# Side-chain edits in a minibinder against a HigA family antidote protein

The target is an addiction module antidote protein of the HigA family, from Bacteroidota. Its binding site is largely helical, with leucine, methionine and aromatic side chains lying among charged residues and neighbouring loops.

Target sequence: MNRKIKHNTHPGELFREEIINAYGLTITEVAEMLGVTRPAISNLVNEKAGMSPMMALRIAKVFGGNAALWVRMQATYDLREAESNWENIKLKPYKQAQIA

Starting minibinder, 93 residues: MSKKELKKLRKYLREGYKDYMEQAKSVGNNGKISLLGNLVRYKLIFKKYLKKVKNPDFKAELKEFYRNSIRTIMELMGYSEETIKARLAIEDQ

Computed backbone of the complex, before any changes:
Amino acid sequence: MNRKIKHNTHPGELFREEIINAYGLTITEVAEMLGVTRPAISNLVNEKAGMSPMMALRIAKVFGGNAALWVRMQATYDLREAESNWENIKLKPYKQAQIA
Amino acid sequence: MSKKELKKLRKYLREGYKDYMEQAKSVGNNGKISLLGNLVRYKLIFKKYLKKVKNPDFKAELKEFYRNSIRTIMELMGYSEETIKARLAIEDQ
Repeated sequence: MNRKIKHNTHPGELFREEIINAYGLTITEVAEMLGVTRPAISNLVNEKAGMSPMMALRIAKVFGGNAALWVRMQATYDLREAESNWENIKLKPYKQAQIA
Repeated sequence: MSKKELKKLRKYLREGYKDYMEQAKSVGNNGKISLLGNLVRYKLIFKKYLKKVKNPDFKAELKEFYRNSIRTIMELMGYSEETIKARLAIEDQ
């Protein structure tokens, strides 16, 4: 059970699967619908670029749903990526520093 | 795939899917993000085996799980009931 939670879902994966593939759309069609370039869509769905707030607004306008969800998913993704290196960071909590 | 392997797969998918659907009833905003990734993965597994499974009872169960996963994912993403129904109608074609 605990080990099944380790996948870090990029918002590009959700967008690719739940919008592009679900509706059978091409990268070109989606770029035109969202008023962005094809590389912007390609980089997002291939997880080479993050979900920006402006892109989230465009997606919510055209396809519906909650723009804030996309923004939160990106933040969660970024935090989990940083956490993969967290165990190597050695810091003291502020309370402990105050004692000194 | 053997009949024994299919039976184990069916049980595994049913039990795992029930766990995620029960969690979906009670999660707050942070829990929604954690569940979406897992639900999308289950949905893709259902779609994959829907094409492969010939047993009519298991195929019907997979179809129900697939449709319910689409609905739950879209509810968590904030879609209206009207949009969800339109999306599910595409799957019926």

All structures and outcomes here are computed predictions, with no laboratory measurement behind them. Each mutant is compared with the reference, meaning the best design so far.

## 1. Leu44→Ile

Scored against the starting design, the Leu44→Ile mutant is predicted to bind equally well. Either side chain rests against target Glu17 from binder helix 2, so the branching pattern seems to matter little. Leu44 stays.

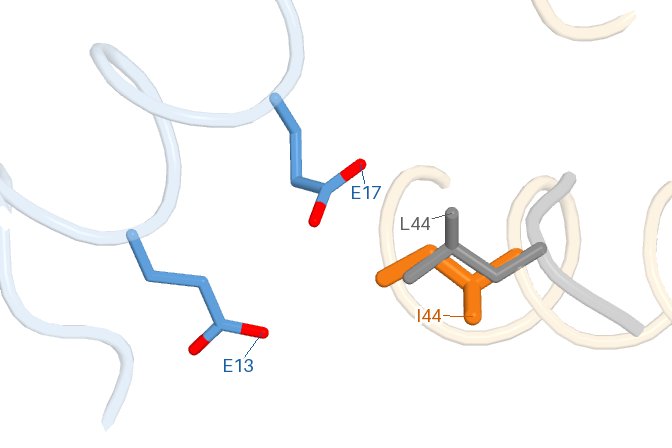
Leu44→Ile near target Glu13 and Glu17, with the old side chain gray, the new one orange and target residues blue. These views use one predicted model apiece and draw its polar contacts as dashes; the text follows the consensus of the predictions, so the two can differ.

## 2. Met77→Leu

Met77→Leu is predicted to impair binding. From helix 3, methionine contacts target Leu14, Glu18, Leu69 and Trp70. Leucine keeps the backbone hydrogen bond with target Asn66 but otherwise reaches only Leu14. Binder Ile33 and Leu36 also lose target Leu69, and Leu36 loses Met73. A shorter, branched side chain apparently fills this mostly hydrophobic pocket less well, and Met77 is retained.

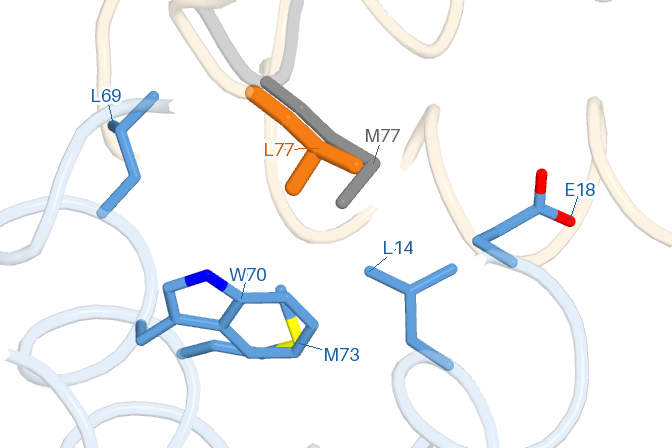
Met77→Leu among target Leu14, Glu18, Leu69, Trp70 and Met73.

## 3. Ile33→Val and Ile90→Ser

The form carrying Ile33→Val and Ile90→Ser is expected to grip the target about as tightly as the reference. In helix 2, Val33 keeps target Met73 and trades Leu69 and Thr76 for Arg72. In helix 4, Ser90 gives up target Tyr23, while binder Arg87 loses target Ala22 and Tyr23. These contacts appear dispensable in this combination. Neither edit is kept.

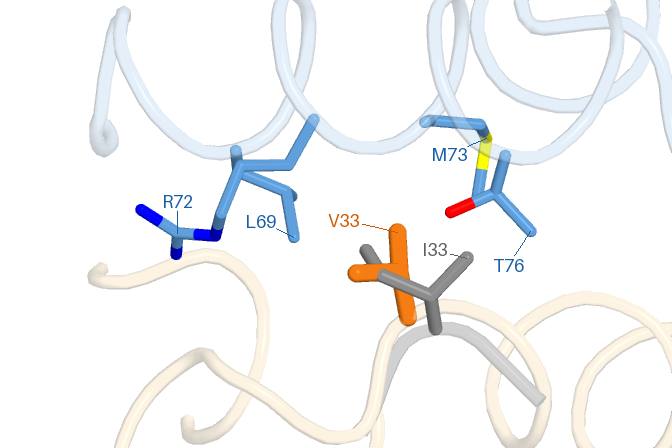
Ile33→Val beside target Leu69, Arg72, Met73 and Thr76.

## 4. Asn29→Glu

Against the reference, the Asn29→Glu mutant is judged better in predicted binding. Asparagine, in helix 2, only grazes target Arg72, whereas glutamate forms a salt bridge and a backbone hydrogen bond with it. Binder Arg41 and Tyr42 also gain contact with target Ile5. The pairing of opposite charges is the likeliest cause, and this mutant becomes the reference.

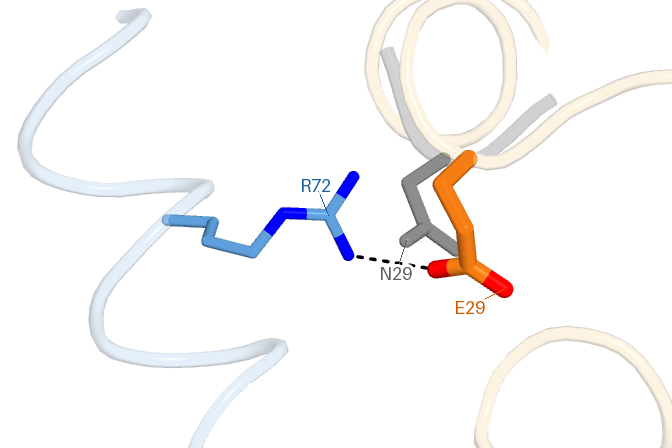
Asn29→Glu next to target Arg72.

## 5. Arg87→Leu

Arg87→Leu is expected to weaken binding. Leucine lies against target Ala22 and Tyr23 from helix 4, as arginine does, and binder Tyr79 gains a hydrogen bond to the backbone of target Gly64. The contacts therefore do not explain the loss. Arg87 stays.

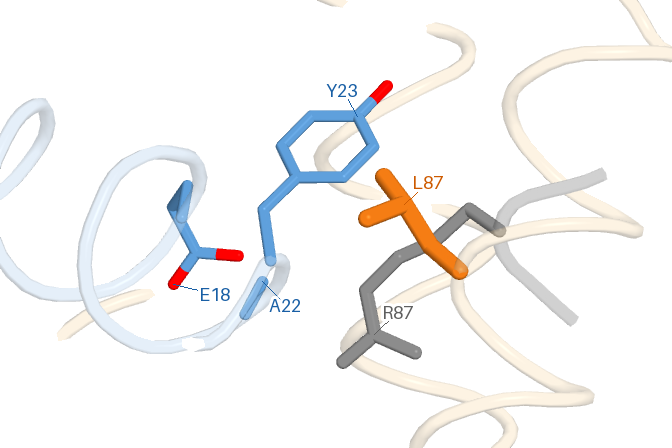
Arg87→Leu near target Glu18, Ala22 and Tyr23.

## 6. Tyr79→His

As modelled, the Tyr79→His form grips the target more tightly. Both rings sit against target Gly64 and Gly65 from the loop between binder helices 3 and 4, but histidine adds hydrogen bonds to the backbone of target Phe63 and Gly65. The compact polar ring may suit this exposed backbone better. Although binder Tyr42 loses target Ile5, His79 joins Glu29 in the reference.

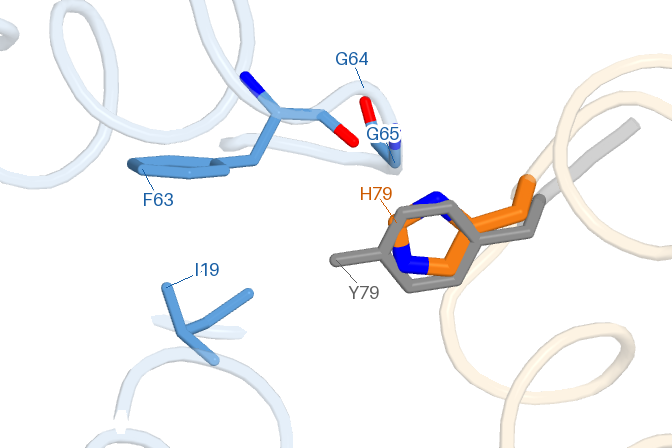
Tyr79→His beside target Ile19, Phe63, Gly64 and Gly65.

## 7. Ile73→Tyr

Compared with the reference, the Ile73→Tyr mutant has far worse computed binding. In helix 3, tyrosine keeps isoleucine's contact with target Glu18 and adds Leu14. Despite further gains elsewhere, binder Ile33 and Leu36 lose target Leu69, and Leu36 loses Met73, just as with Met77→Leu. The bulky ring may pry helix 2 from that hydrophobic patch. Ile73 is retained.

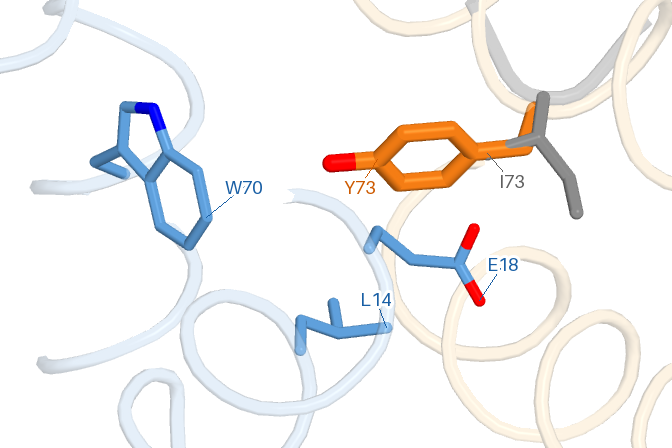
Ile73→Tyr near target Leu14, Glu18 and Trp70.

## 8. Ser34→Gln

Ser34→Gln probably makes no difference to predicted binding. Both side chains hydrogen-bond to target Arg80 from helix 2, which may explain the tie. Binder Tyr12 gains contacts with target Met1 and Asn2, while binder Arg41 loses a hydrogen bond to target Thr9. The reference is unchanged.

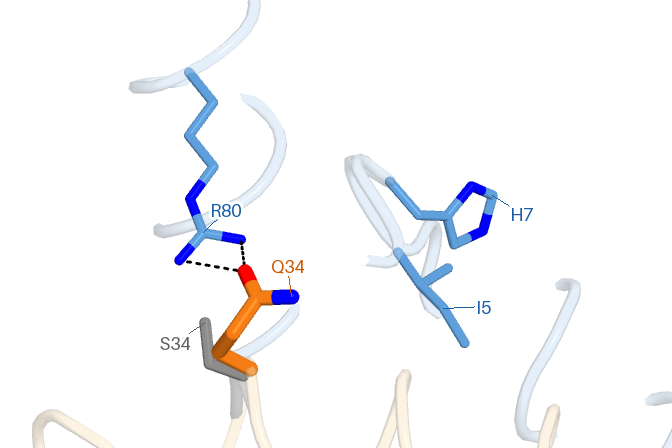
Ser34→Gln with target Ile5, His7 and Arg80.

## 9. Arg67→Asp

The Arg67→Asp form is predicted to hold the target about as tightly. Neither residue makes lasting contact with the target from this position in helix 3, presumably why even a charge reversal is tolerated. The edit is not kept.

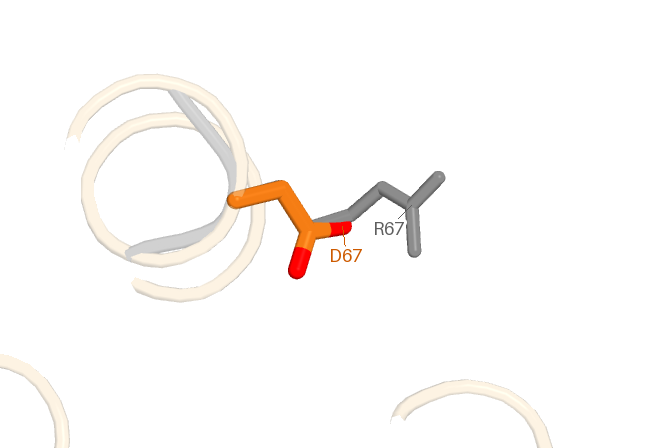
Arg67→Asp, with no target residue close enough to draw.

## 10. Glu29→Tyr

Scored against the reference, the Glu29→Tyr mutant is predicted to bind far worse. The salt bridge to target Arg72 disappears, the ring settles against target Leu69, and the binder shifts on the target. Hydrophobic contact seems a poor substitute for the charge pair, which may help position helix 2. Glu29 stays.

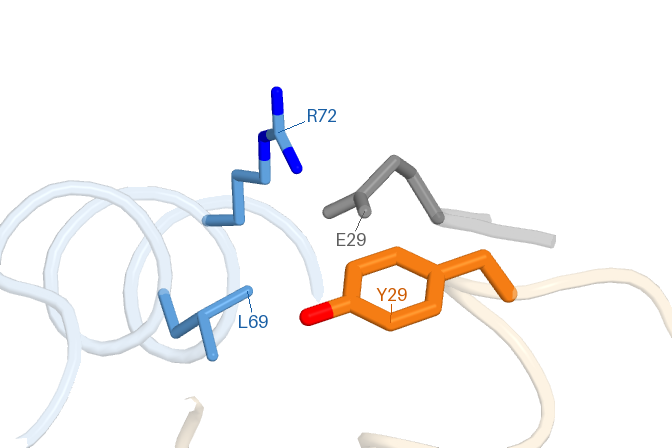
Glu29→Tyr beside target Leu69 and Arg72.

## 11. Ile33→Val

Ile33→Val alone is expected to leave binding about the same. Valine, one carbon smaller, loses target Leu69 but keeps Arg72, Met73 and Thr76, apparently enough for a branched hydrophobic residue here. The reference retains Ile33.

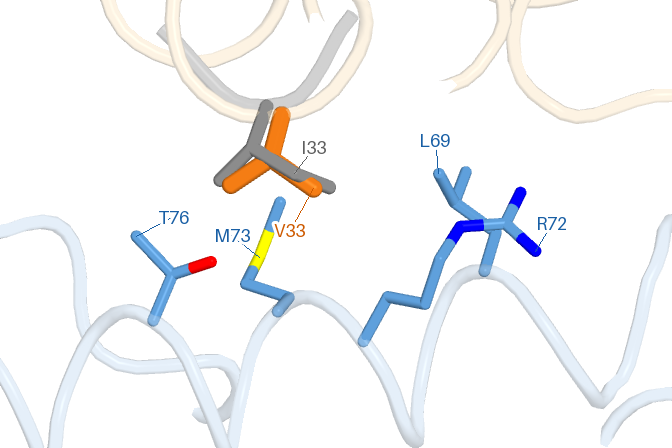
Ile33→Val among target Leu69, Arg72, Met73 and Thr76.

## 12. Ser34→Gln and Arg67→Asp

With both Ser34→Gln and Arg67→Asp, the binder's modelled grip is about as tight as before. Gln34 preserves serine's hydrogen bond to target Arg80, and Asp67 remains off the interface. The pair behaves like each edit alone, and neither is carried forward.

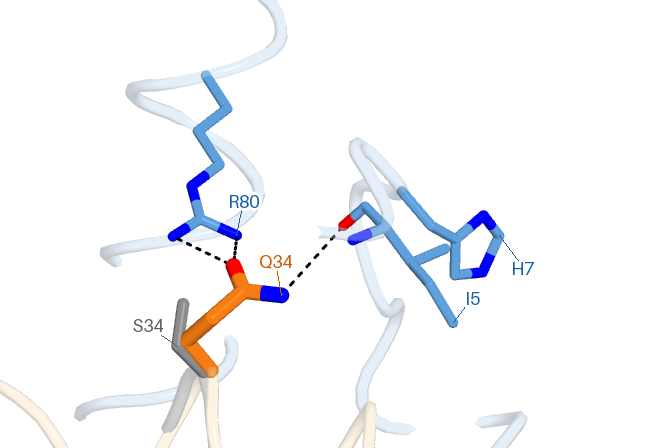
Ser34→Gln near target Ile5, His7 and Arg80.

## 13. Thr83→Ile

The Thr83→Ile mutant is judged equivalent to the reference in computed binding. From helix 4, threonine skims target Tyr23 and Phe63, and isoleucine also brushes Gly64. Such glancing contact probably buries little of the added hydrophobic surface. Binder Tyr12 gains hydrogen bonds to the target's N-terminal backbone without evident benefit. Thr83 stays.

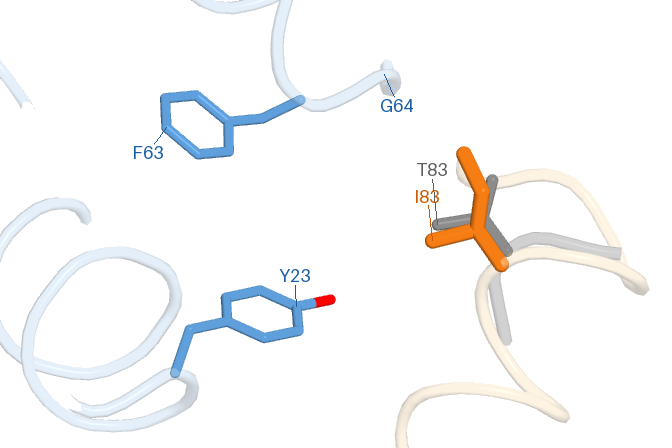
Thr83→Ile near target Tyr23, Phe63 and Gly64.

## 14. Gly78→Ala

Gly78→Ala is predicted to make little difference to binding. Both loop residues make only marginal contact with target Gly65 and Asn66, so the added methyl group seems neither to clash nor to fill a gap. Gly78 is retained.

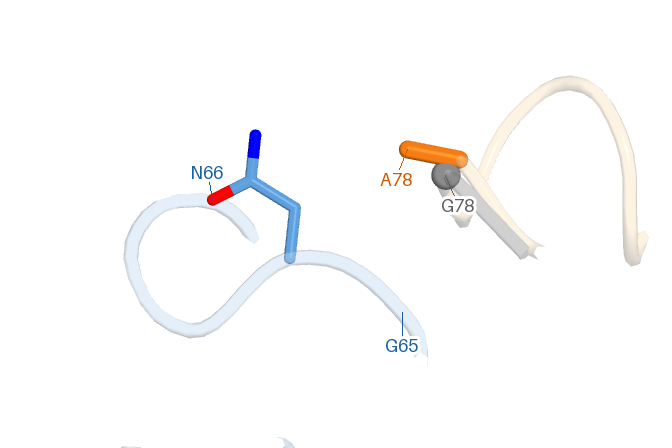
Gly78→Ala beside target Gly65 and Asn66.

## 15. Glu29→Asp

The Glu29→Asp form is expected to grip the target less tightly. Aspartate keeps the negative charge but is one methylene shorter, and the salt bridge with target Arg72 fades to a faint contact. Binder Arg87 also loses target Ala22. Together with the asparagine and tyrosine results, this suggests that position 29 needs both charge and reach. Glu29 stays.

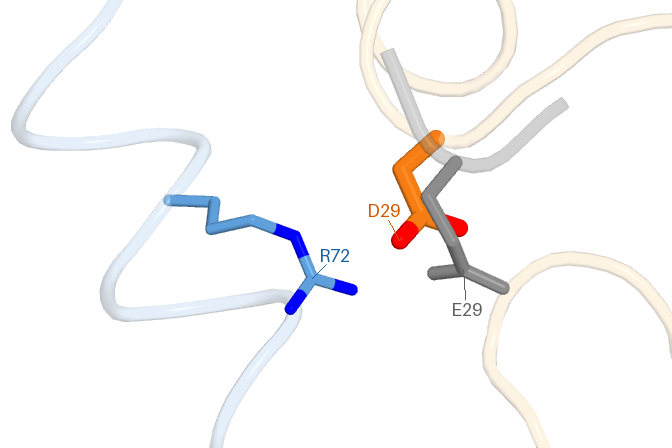
Glu29→Asp next to target Arg72.

## 16. Ile33→Pro and Met77→Phe

Against the reference, the mutant with Ile33→Pro and Met77→Phe is far worse in predicted binding. It cannot be placed reliably on the target, so its contacts are unknown. Proline may disrupt helix 2 where Ile33 meets target Leu69 and Met73, and a rigid phenyl ring may not fit methionine's pocket. Their effects cannot be separated, and both are dropped.

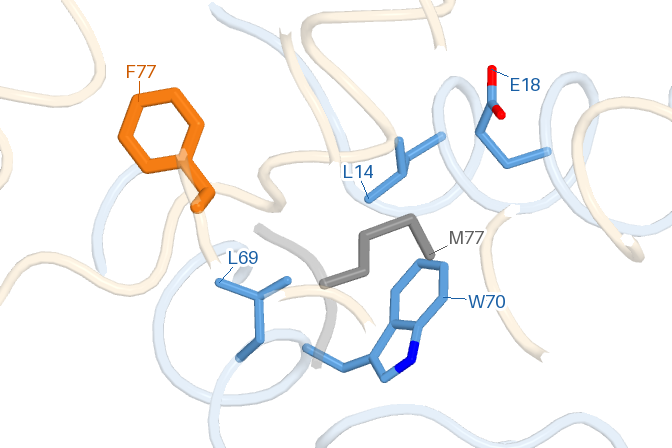
Met77→Phe, laid onto the earlier design's pose, with target Leu14, Glu18, Leu69 and Trp70.

## 17. Ser34→Glu and Met74→Arg

Ser34→Glu and Met74→Arg together are predicted to improve binding. Glu34 replaces a hydrogen bond to target Arg80 with a salt bridge. In helix 3, where Met74 scarcely reaches target Tyr23, Arg74 hydrogen-bonds to that residue and engages target Glu18 through a salt bridge and a hydrogen bond to its backbone. Charge pairing plausibly explains the gain, though neither edit is tested alone. Both enter the reference.

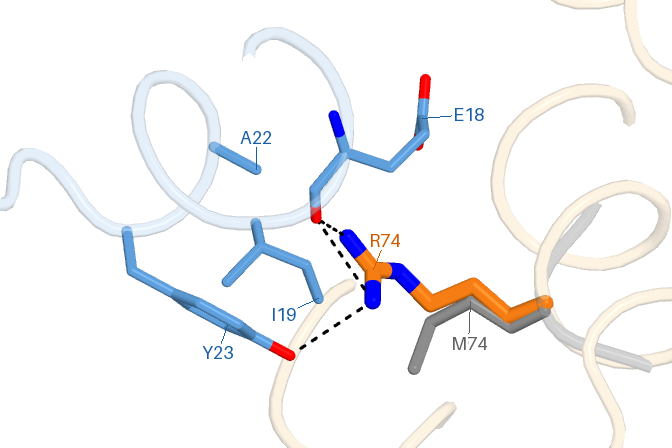
Met74→Arg beside target Glu18, Ile19, Ala22 and Tyr23.

## The resulting design and what the target wants

The best design carries Asn29→Glu, Ser34→Glu, Met74→Arg and Tyr79→His. It is predicted to bind far better than the start, with a confidently modelled interface.

Final sequence: MSKKELKKLRKYLREGYKDYMEQAKSVGENGKIELLGNLVRYKLIFKKYLKKVKNPDFKAELKEFYRNSIRTIRELMGHSEETIKARLAIEDQ

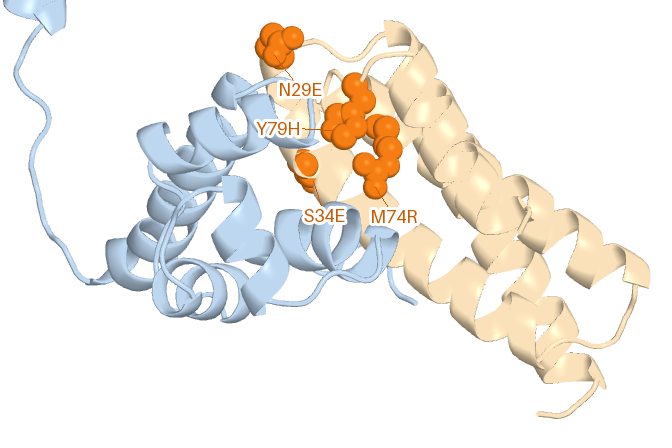
The whole final complex, with the target pale blue, the binder pale orange and side chains that differ from the start as orange spheres.

The predictions favor a closely fitted hydrophobic centre. Binder position 77 suits a long, flexible methionine reaching target Leu14, Leu69 and Trp70, and position 73 suits a compact isoleucine. Binder Ile33 and Leu36 cover target Leu69 and Met73. Similar aliphatic residues are tolerated at binder positions 33 and 44.

Around that centre, they favor polar side chains matched to their partners: glutamate at binder position 29 for target Arg72, histidine at 79 for the target backbone around Gly65, and, as a pair, binder Glu34 and Arg74 for target Arg80 and Glu18. Arginine is preferred to leucine at binder position 87, for reasons that remain unclear.

The edits tried at binder positions 67, 78 and 83 offer no computed gain. The predictions argue against shortening or neutralizing Glu29, placing leucine at 77 or a bulky tyrosine at 73, and combining proline at 33 with phenylalanine at 77.